The surface that this nanobody covers on its target, a bacterial FAS1-like dehydratase domain-containing protein, is built from strands and adjoining loops, and mixes methionines and other hydrophobic side chains with several basic ones. No experiment stands behind the structures or binding outcomes described here; all are computed predictions.

Target sequence: MTLAEQEQDIEDLKTRFLNREFEERKFEILPEETVEYAITCGETGARFTDPNHPDFQAPATYPSRLAGRATPEDFPDLGGMGMDAGKGVEPLAPIKPGQTLTGKSHLHDIYTKTGRSGRMIFLVTRMELFSEDGTHVANSDTRTVIREKIK

Starting binder sequence: EVQLVESGGGVVQPGGSLRLSCAASGFTLSDYSMYWYRQAAGIERELIASISADGITNYVDSVKGRFTISRDNSENTMYLQMNSLRAEDTGLYYCAKLDFDPDDNDFDDFEDLLVWGQGTLVTVSS

Co-folded model of the target and the binder:
């Protein structure tokens, strides 16, 4: 496959999949689970560990624990090993435990880098998280690297 | 400080078993994808197994059915159970953690994004 063919297949993937919502999931945000997460992460403040605190809330990074699909169901097999390349959380508003969040996932970015062992294809899936009242409370990104086999 | 310490290597006869350990500190192991690599003399390190944060495992064909990756979150430790060992399994075994910063473009290959342990030697000989 030539460089021109490689660039065209990525542009074709972007046209088909980029920014397309492919999954909606619900997540129950349980107070005991957010407290356990806070303790594990070393958050000692009462607002994260005491459910009776008037400003009780999940730690800002808690959405990293909320999992959905990393890729659309109809995303093609690119002939390489897909590897989890990490997560990122963009907090936007406080998350109050005791509610159900709605996560809406879309493929947010596709990009490539050519390394010593061939082309790496990076996928960023963004799950937008909404509270019961419709507030956009966080973005949770899941990153995937596909190591394309040259053979 | 992120550290990975492999242990459990040794000398074993063909057909034997070993269990390798990768003790992690400075991070919660179950929040990240983790990897086992091996390196035979004169050859580049090769990926042999992975486990995602969600617990999904993958193996290269040469070890499928013989090796099992697992983890114990309470001990912050990953394992590689190696059964039916062969002479070609001889080498240094490394665990690795992905440490990718999306704003950092100063890498040339996926392996440059990994944090490595020091390795544990496995020798399969009669």
């Amino acid at each position: 496959m030539t460089l021109a063919e490689q660039e065209q297949d990525i542009e074709d993937l972007k046209t088909r999949f980029l920014n397309r919502e492919f999954e909606e999931r619900k997540f129950e945000i349980l107070p005991e689970e957010t407290v356990e997460y806070a303790i594990t992460c070393g958050e000692t403040g009462a607002r994260f560990t005491d459910p009776n605190h008037p400003d009780f809330q999940a730690p800002a990074t808690y959405p990293s624990r909320l999992a959905g699909r990393a890729t659309p169901e109809d995303f093609p097999d690119l002939g390489g090993m897909g590897m989890d390349a990490g997560k990122g959380v963009e907090p936007l508003a406080p998350i109050k435990p005791g509610q159900t969040l709605t996560g809406k996932s879309h493929l947010h970015d596709i990009y490539t880098k050519t390394g010593r062992s061939g082309r790496m294809i990076f996928l960023v899936t963004r799950m937008e998280l909404f509270s019961e009242d419709g507030t956009h409370v966080a973005n949770s990104d899941t990153r995937t690297v596909i190591r394309e086999k040259i053979k | 400080e992120v550290q990975l310490v492999e242990s459990g290597g040794g000398v074993v006869q063909p057909g034997g078993s070993l269990r390798l350990s990768c003790a992690a500190s400075g991070f919660t192991l179950s929040d990240y994808s983790m990897y086992w690599y091996r390196q035979a003399a004169g050859i580049e390190r090769e990926l042999i197994a992975s486990i995602s944060a969600d617990g999904i495992t993958n193996y290269v064909d040469s070890v499928k059915g013989r090796f099992t990756i697992s983890r114990d979150n309470s001990e912050n430790t990953m394992y590689l159970q190696m059964n039916s060992l062969r002479a070609e399994d001889t080498g240094l075994y490394y665990c690795a953690k992905l440490d990718f910063d999306p704003d950092d473009n100063d890498f040339d290959d996926f392996e440059d994004l990994l944090v490595w342990g020091q390795g544990t030697l496995v020798t399969v000989s009669s």

Numbering runs sequentially along each chain and follows no antibody scheme. Most of the binder's contacts come from CDR3. Each mutant is made from the template, the best design so far, and its substitutions are carried forward only if it ranks higher.

The first mutant combines F100Y and F110L in CDR3, which are predicted to make the binder stickier toward the target. Where F100 rests against target F122, Y100 also reaches A85 and R143 and hydrogen-bonds to target Y111. L110 stays against target M83 and V145 but exchanges R147 for M120, a hydrophobic setting suited to leucine. Neither substitution can be credited alone, and both enter the template.

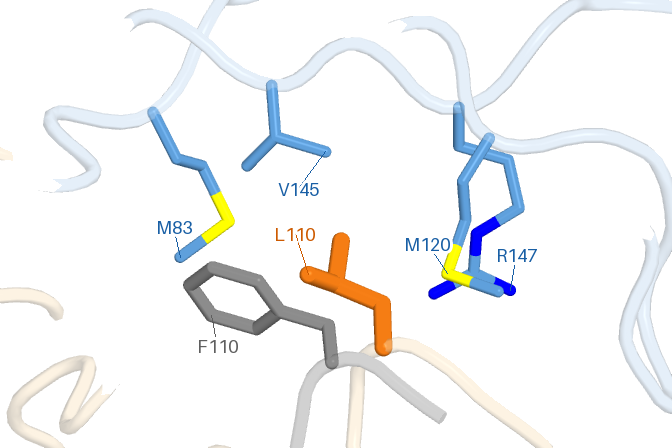
F110L beside target M83, M120, V145 and R147, with the old side chain gray, the new one orange and target residues blue. Dashes in these pictures mark polar contacts in a single prediction; the description keeps to bonds found in a majority of the models.

The binder carrying Y35H in CDR1 underperforms the template in predicted binding. Y35 lies against target M83 and hydrogen-bonds to the backbone of D84. Histidine keeps the packing but loses the bond, probably because it is shorter, and binder S33 loses its own hydrogen bond to target D84.

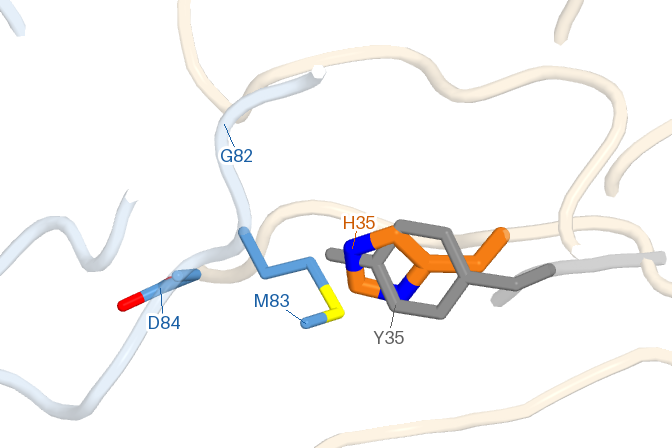
Y35H with target G82, M83 and D84.

Relative to the template, E111L in CDR3 leaves the modelled association about the same. The glutamate's salt bridge to target R147 gives way to packing against that arginine. Binder E44 now pairs with R147, which may compensate.

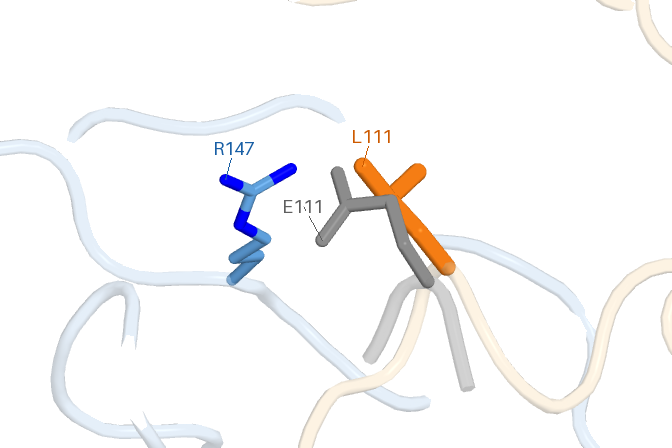
E111L next to target R147.

The mutant with Y35Q in CDR1 and P102Y in CDR3 is expected to associate far less readily than the template. Y35 normally engages target M83 and D84, and P102 sits against target R143. The mutant cannot be placed reliably, so its contacts offer no explanation.

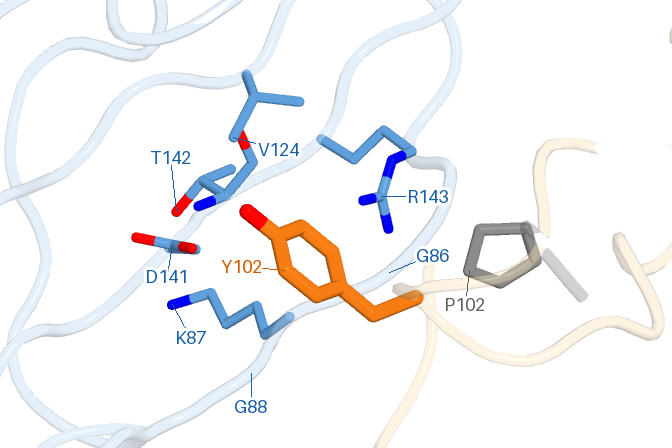
P102Y, overlaid on the template's pose, near target G86, K87, V124 and R143.

Y35S alone renders the binder less sticky in the prediction. Its pose is also uncertain, although serine is plausibly too small to both cover target M83 and reach the D84 backbone as tyrosine does.

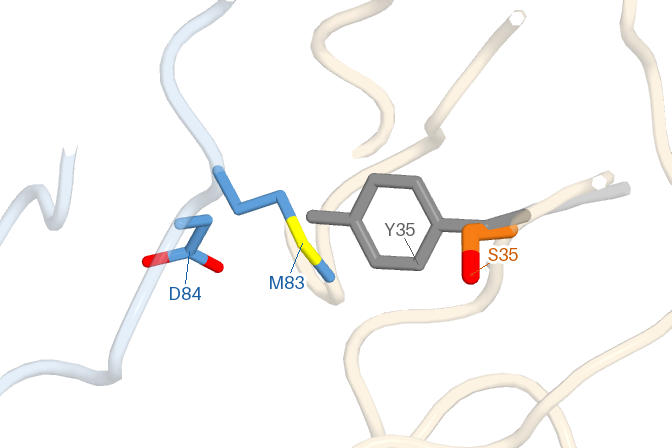
Y35S with target M83 and D84.

With D108E in CDR3, the binder roughly matches the template in computed binding. Either acid gives a salt bridge, packing and a backbone-to-backbone hydrogen bond with target R116. The extra methylene thus seems to be tolerated, even though binder D109 no longer rests against target S117.

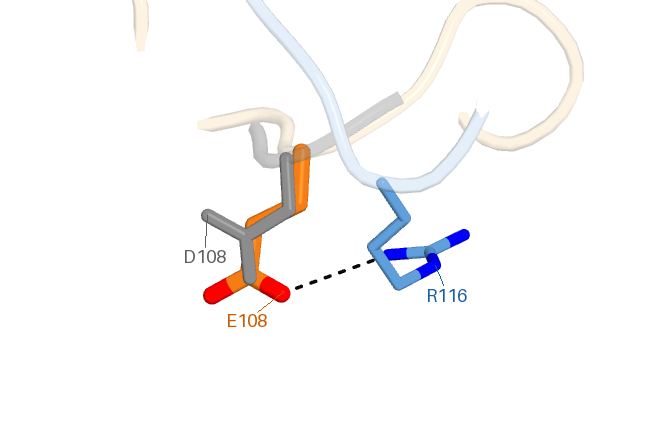
D108E beside target R116.

Compared with the template, L98M in CDR3 strengthens the predicted association. Leucine contacts target A85, whereas the longer, more flexible methionine lies against target M83, as binder L114 now does too. Fuller enclosure of M83 may outweigh the loss of packing between binder Y100 and target F122. This mutant becomes the template.

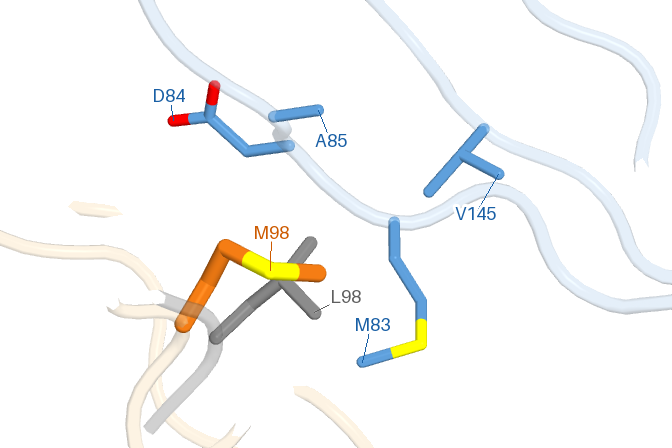
L98M among target M83, D84, A85 and V145.

The mutant pairing Y35I with the CDR3 substitution L114Y is predicted to associate far less readily. Isoleucine still meets target M83 but has no hydroxyl for the D84 backbone. Binder Y114 only grazes M83, and binder L110 loses its hold on it. New packing of binder M98 on target A85 and binder Y100 on target F122 apparently cannot offset these losses.

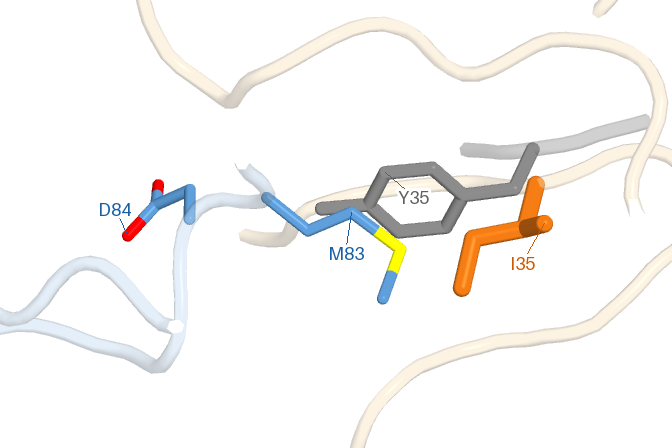
Y35I with target M83 and D84.

Together, F107H and D109Y in CDR3 make the modelled binder less sticky. F107 lies across target K113, M120 and F122 and bonds to K113 through its backbone, whereas histidine finds no lasting contact. Y109 remains against target R116 and S117 and hydrogen-bonds to R116, but forfeits the aspartate's hydrogen bonds to S117 and salt bridge to R147. Binder D112 also loses its salt bridge to target R116. Poorer charge pairing is a plausible cause, although either substitution could contribute.

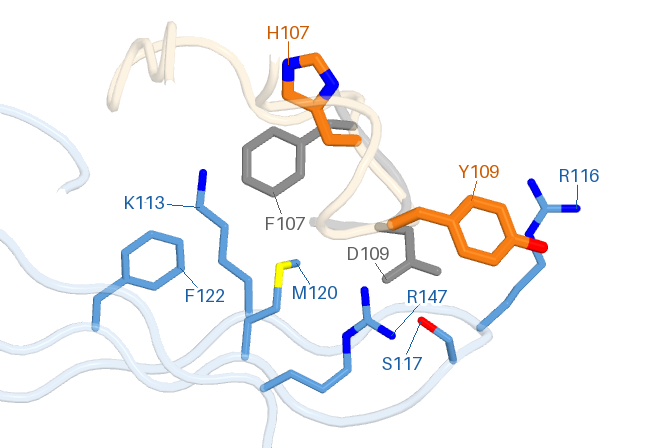
D109Y and F107H with target K113, R116, S117, M120, F122 and R147.

The binder carrying the reversion Y100F performs about as well as the template in predicted binding. In this template Y100 only brushes target A85, Y111, F122 and R143, while phenylalanine settles against A85, F122 and R143. The hydroxyl seems to add little here, but the template keeps Y100.

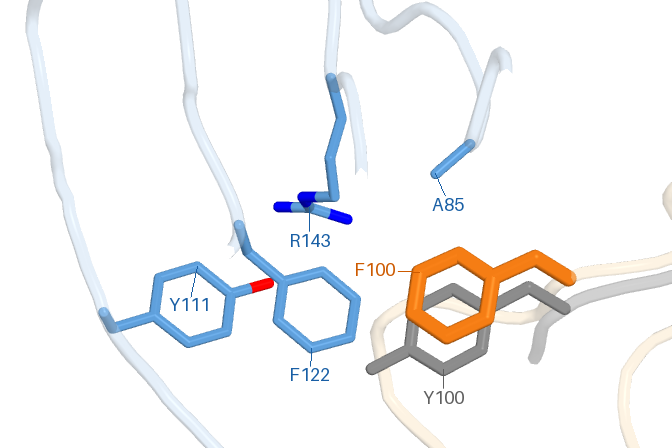
Y100F among target A85, Y111, F122 and R143.

Relative to the template, D108R with L110R greatly weakens the computed association. D108 pairs with target R116, and L110 occupies the patch formed by target M83, M120 and V145. No dependable pose emerges for the mutant, so repulsion from R116 and the cost of putting a charge on a hydrophobic patch are only possible reasons.

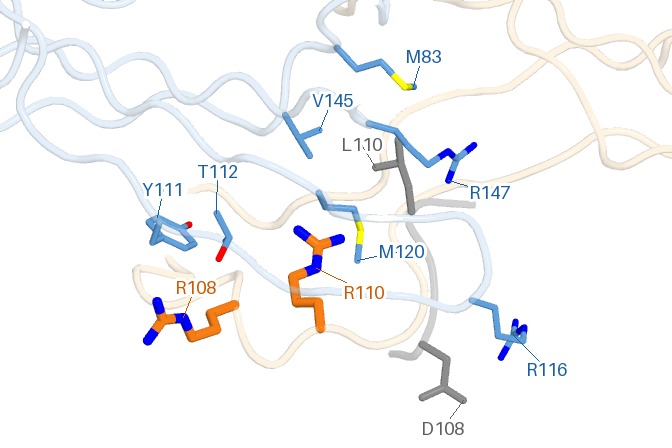
D108R and L110R, overlaid on the template's pose, near target M83, R116, M120, V145 and R147.

The F107R mutant is expected to associate about as readily as the template. Arginine maintains none of the phenylalanine's contacts with target K113, M120 and F122, and binder D109 loses its salt bridge to target R147. Binder Y100 regains target F122, but the contacts do not readily explain this tolerance.

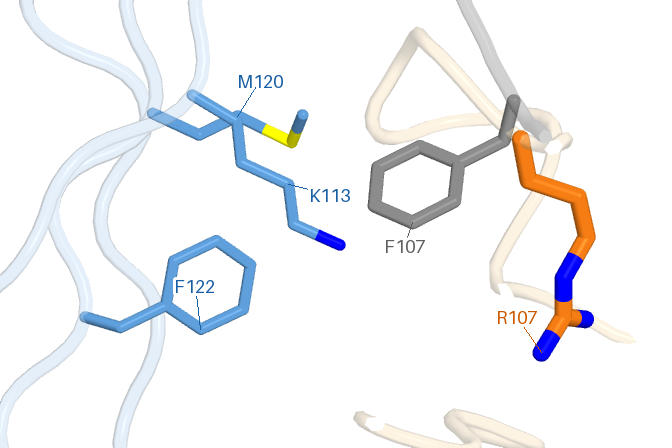
F107R with target K113, M120 and F122.

Y100E leaves the binder, by prediction, about as sticky as before. The loosely engaged tyrosine gives way to a glutamate with no persistent target contact, and binder M98 leaves target M83. Neighbours may compensate: binder D101 forms a salt bridge with target R143, while binder P102 meets target A85 and bonds through its backbone to K113.

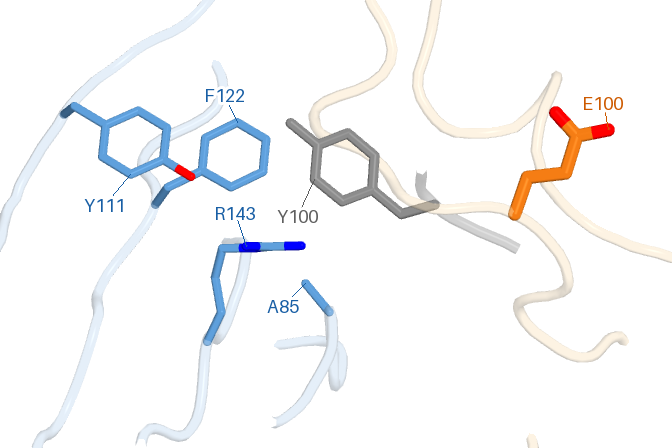
Y100E near target A85, Y111, F122 and R143.

The binder carrying F107Y outperforms the template in modelled binding. Tyrosine keeps the backbone hydrogen bond to target K113 and the packing against K113 and M120, but not F122. Binder Y100 now covers target F122 and hydrogen-bonds to target Y111, suggesting that the benefit comes partly from a better seating of that second ring. Y107 joins the template.

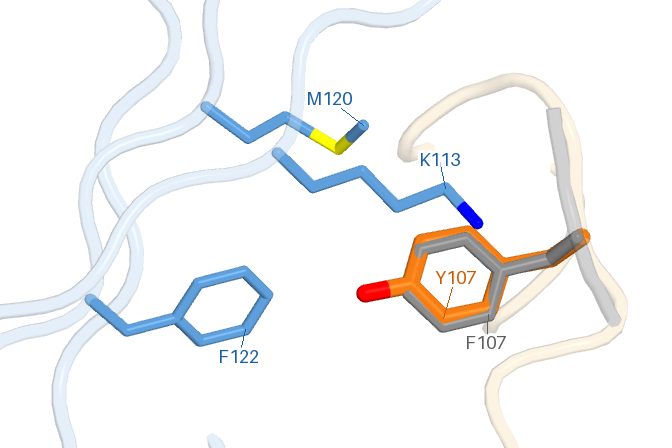
F107Y with target K113, M120 and F122.

Against this new template, Y100Q weakens the predicted association. Glutamine holds no stable contact, giving up the ring's packing on target A85, F122 and R143 and its bond to target Y111. Binder P102 shifts from target R143 to A85 and F122, binder M98 leaves target M83, and binder N105 loses its backbone bond to target K113. The contrast with Y100E may arise because the tyrosine being replaced is now more fully engaged.

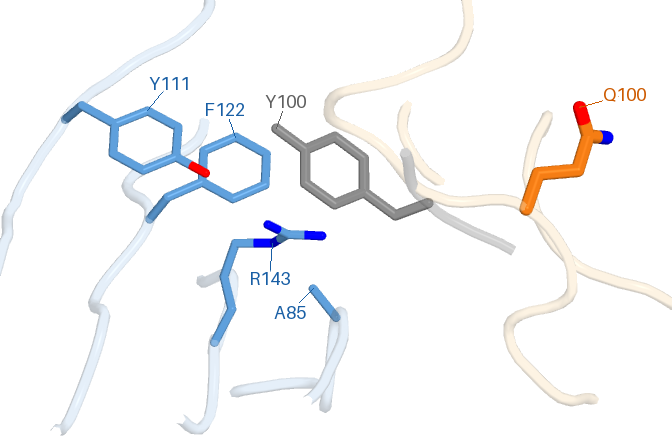
Y100Q near target A85, Y111, F122 and R143.

The mutant with Y107R and E111W is computed to associate less readily than the template. R107 only skims target K113, losing the tyrosine's backbone bond and its packing on K113 and M120. W111 trades a salt bridge with target R147 for packing against S117 and R147, and binder E44 again pairs with that arginine. The backbone bond of binder D108 moves from target R116 to G115, hinting that CDR3 has shifted. Neither substitution is tested alone in this template.

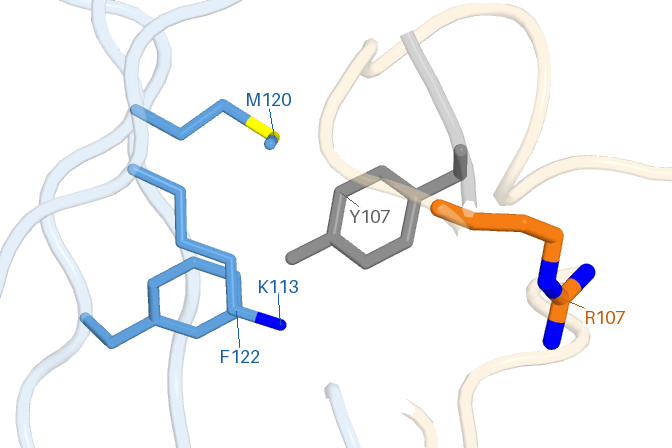
Y107R with target K113, M120 and F122.

D109W is predicted to render the binder far less sticky. Tryptophan still lies against target R116 and S117, but the aspartate's salt bridges to R116 and R147 and its hydrogen bond to S117 are gone. A large neutral ring appears to be a poor replacement for a small acid between two arginines.

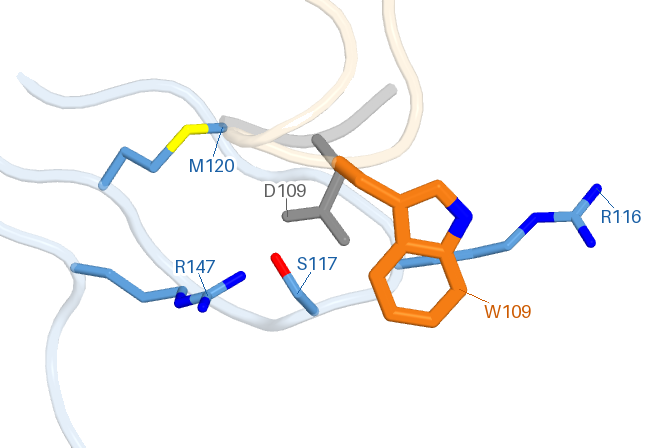
D109W with target R116, S117, M120 and R147.

The best design overall carries L98M, Y100, Y107 and L110, that is, the starting sequence with L98M, F100Y, F107Y and F110L. It ranks far above the start in predicted binding, and its interface is modelled with moderate confidence.

Final binder sequence: EVQLVESGGGVVQPGGSLRLSCAASGFTLSDYSMYWYRQAAGIERELIASISADGITNYVDSVKGRFTISRDNSENTMYLQMNSLRAEDTGLYYCAKMDYDPDDNDYDDLEDLLVWGQGTLVTVSS

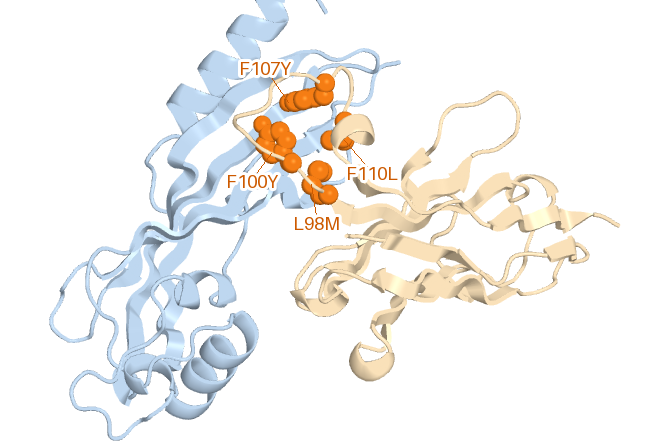
The whole final complex, with the target pale blue, the binder pale orange and the side chains that differ from the start as orange spheres.

The predictions favor a binder that covers this target's hydrophobic strand residues and offers acids to the arginines beside them. Target M83 is best surrounded by binder Y35, L47, M98, L110 and L114, with tyrosine at position 35 also reaching the target's D84 backbone. Tyrosines at binder positions 100 and 107 are the preferred pair over target F122, K113 and M120, although each position tolerates some change when Y100 is loosely seated. Binder position 109 favors aspartate, which links target R116, S117 and R147. There is more latitude at binder position 108, which accepts either acid, and at 111, which accepts leucine. The predictions argue against replacing Y35, putting an aromatic side chain at 109, or introducing arginines at 108 and 110 together.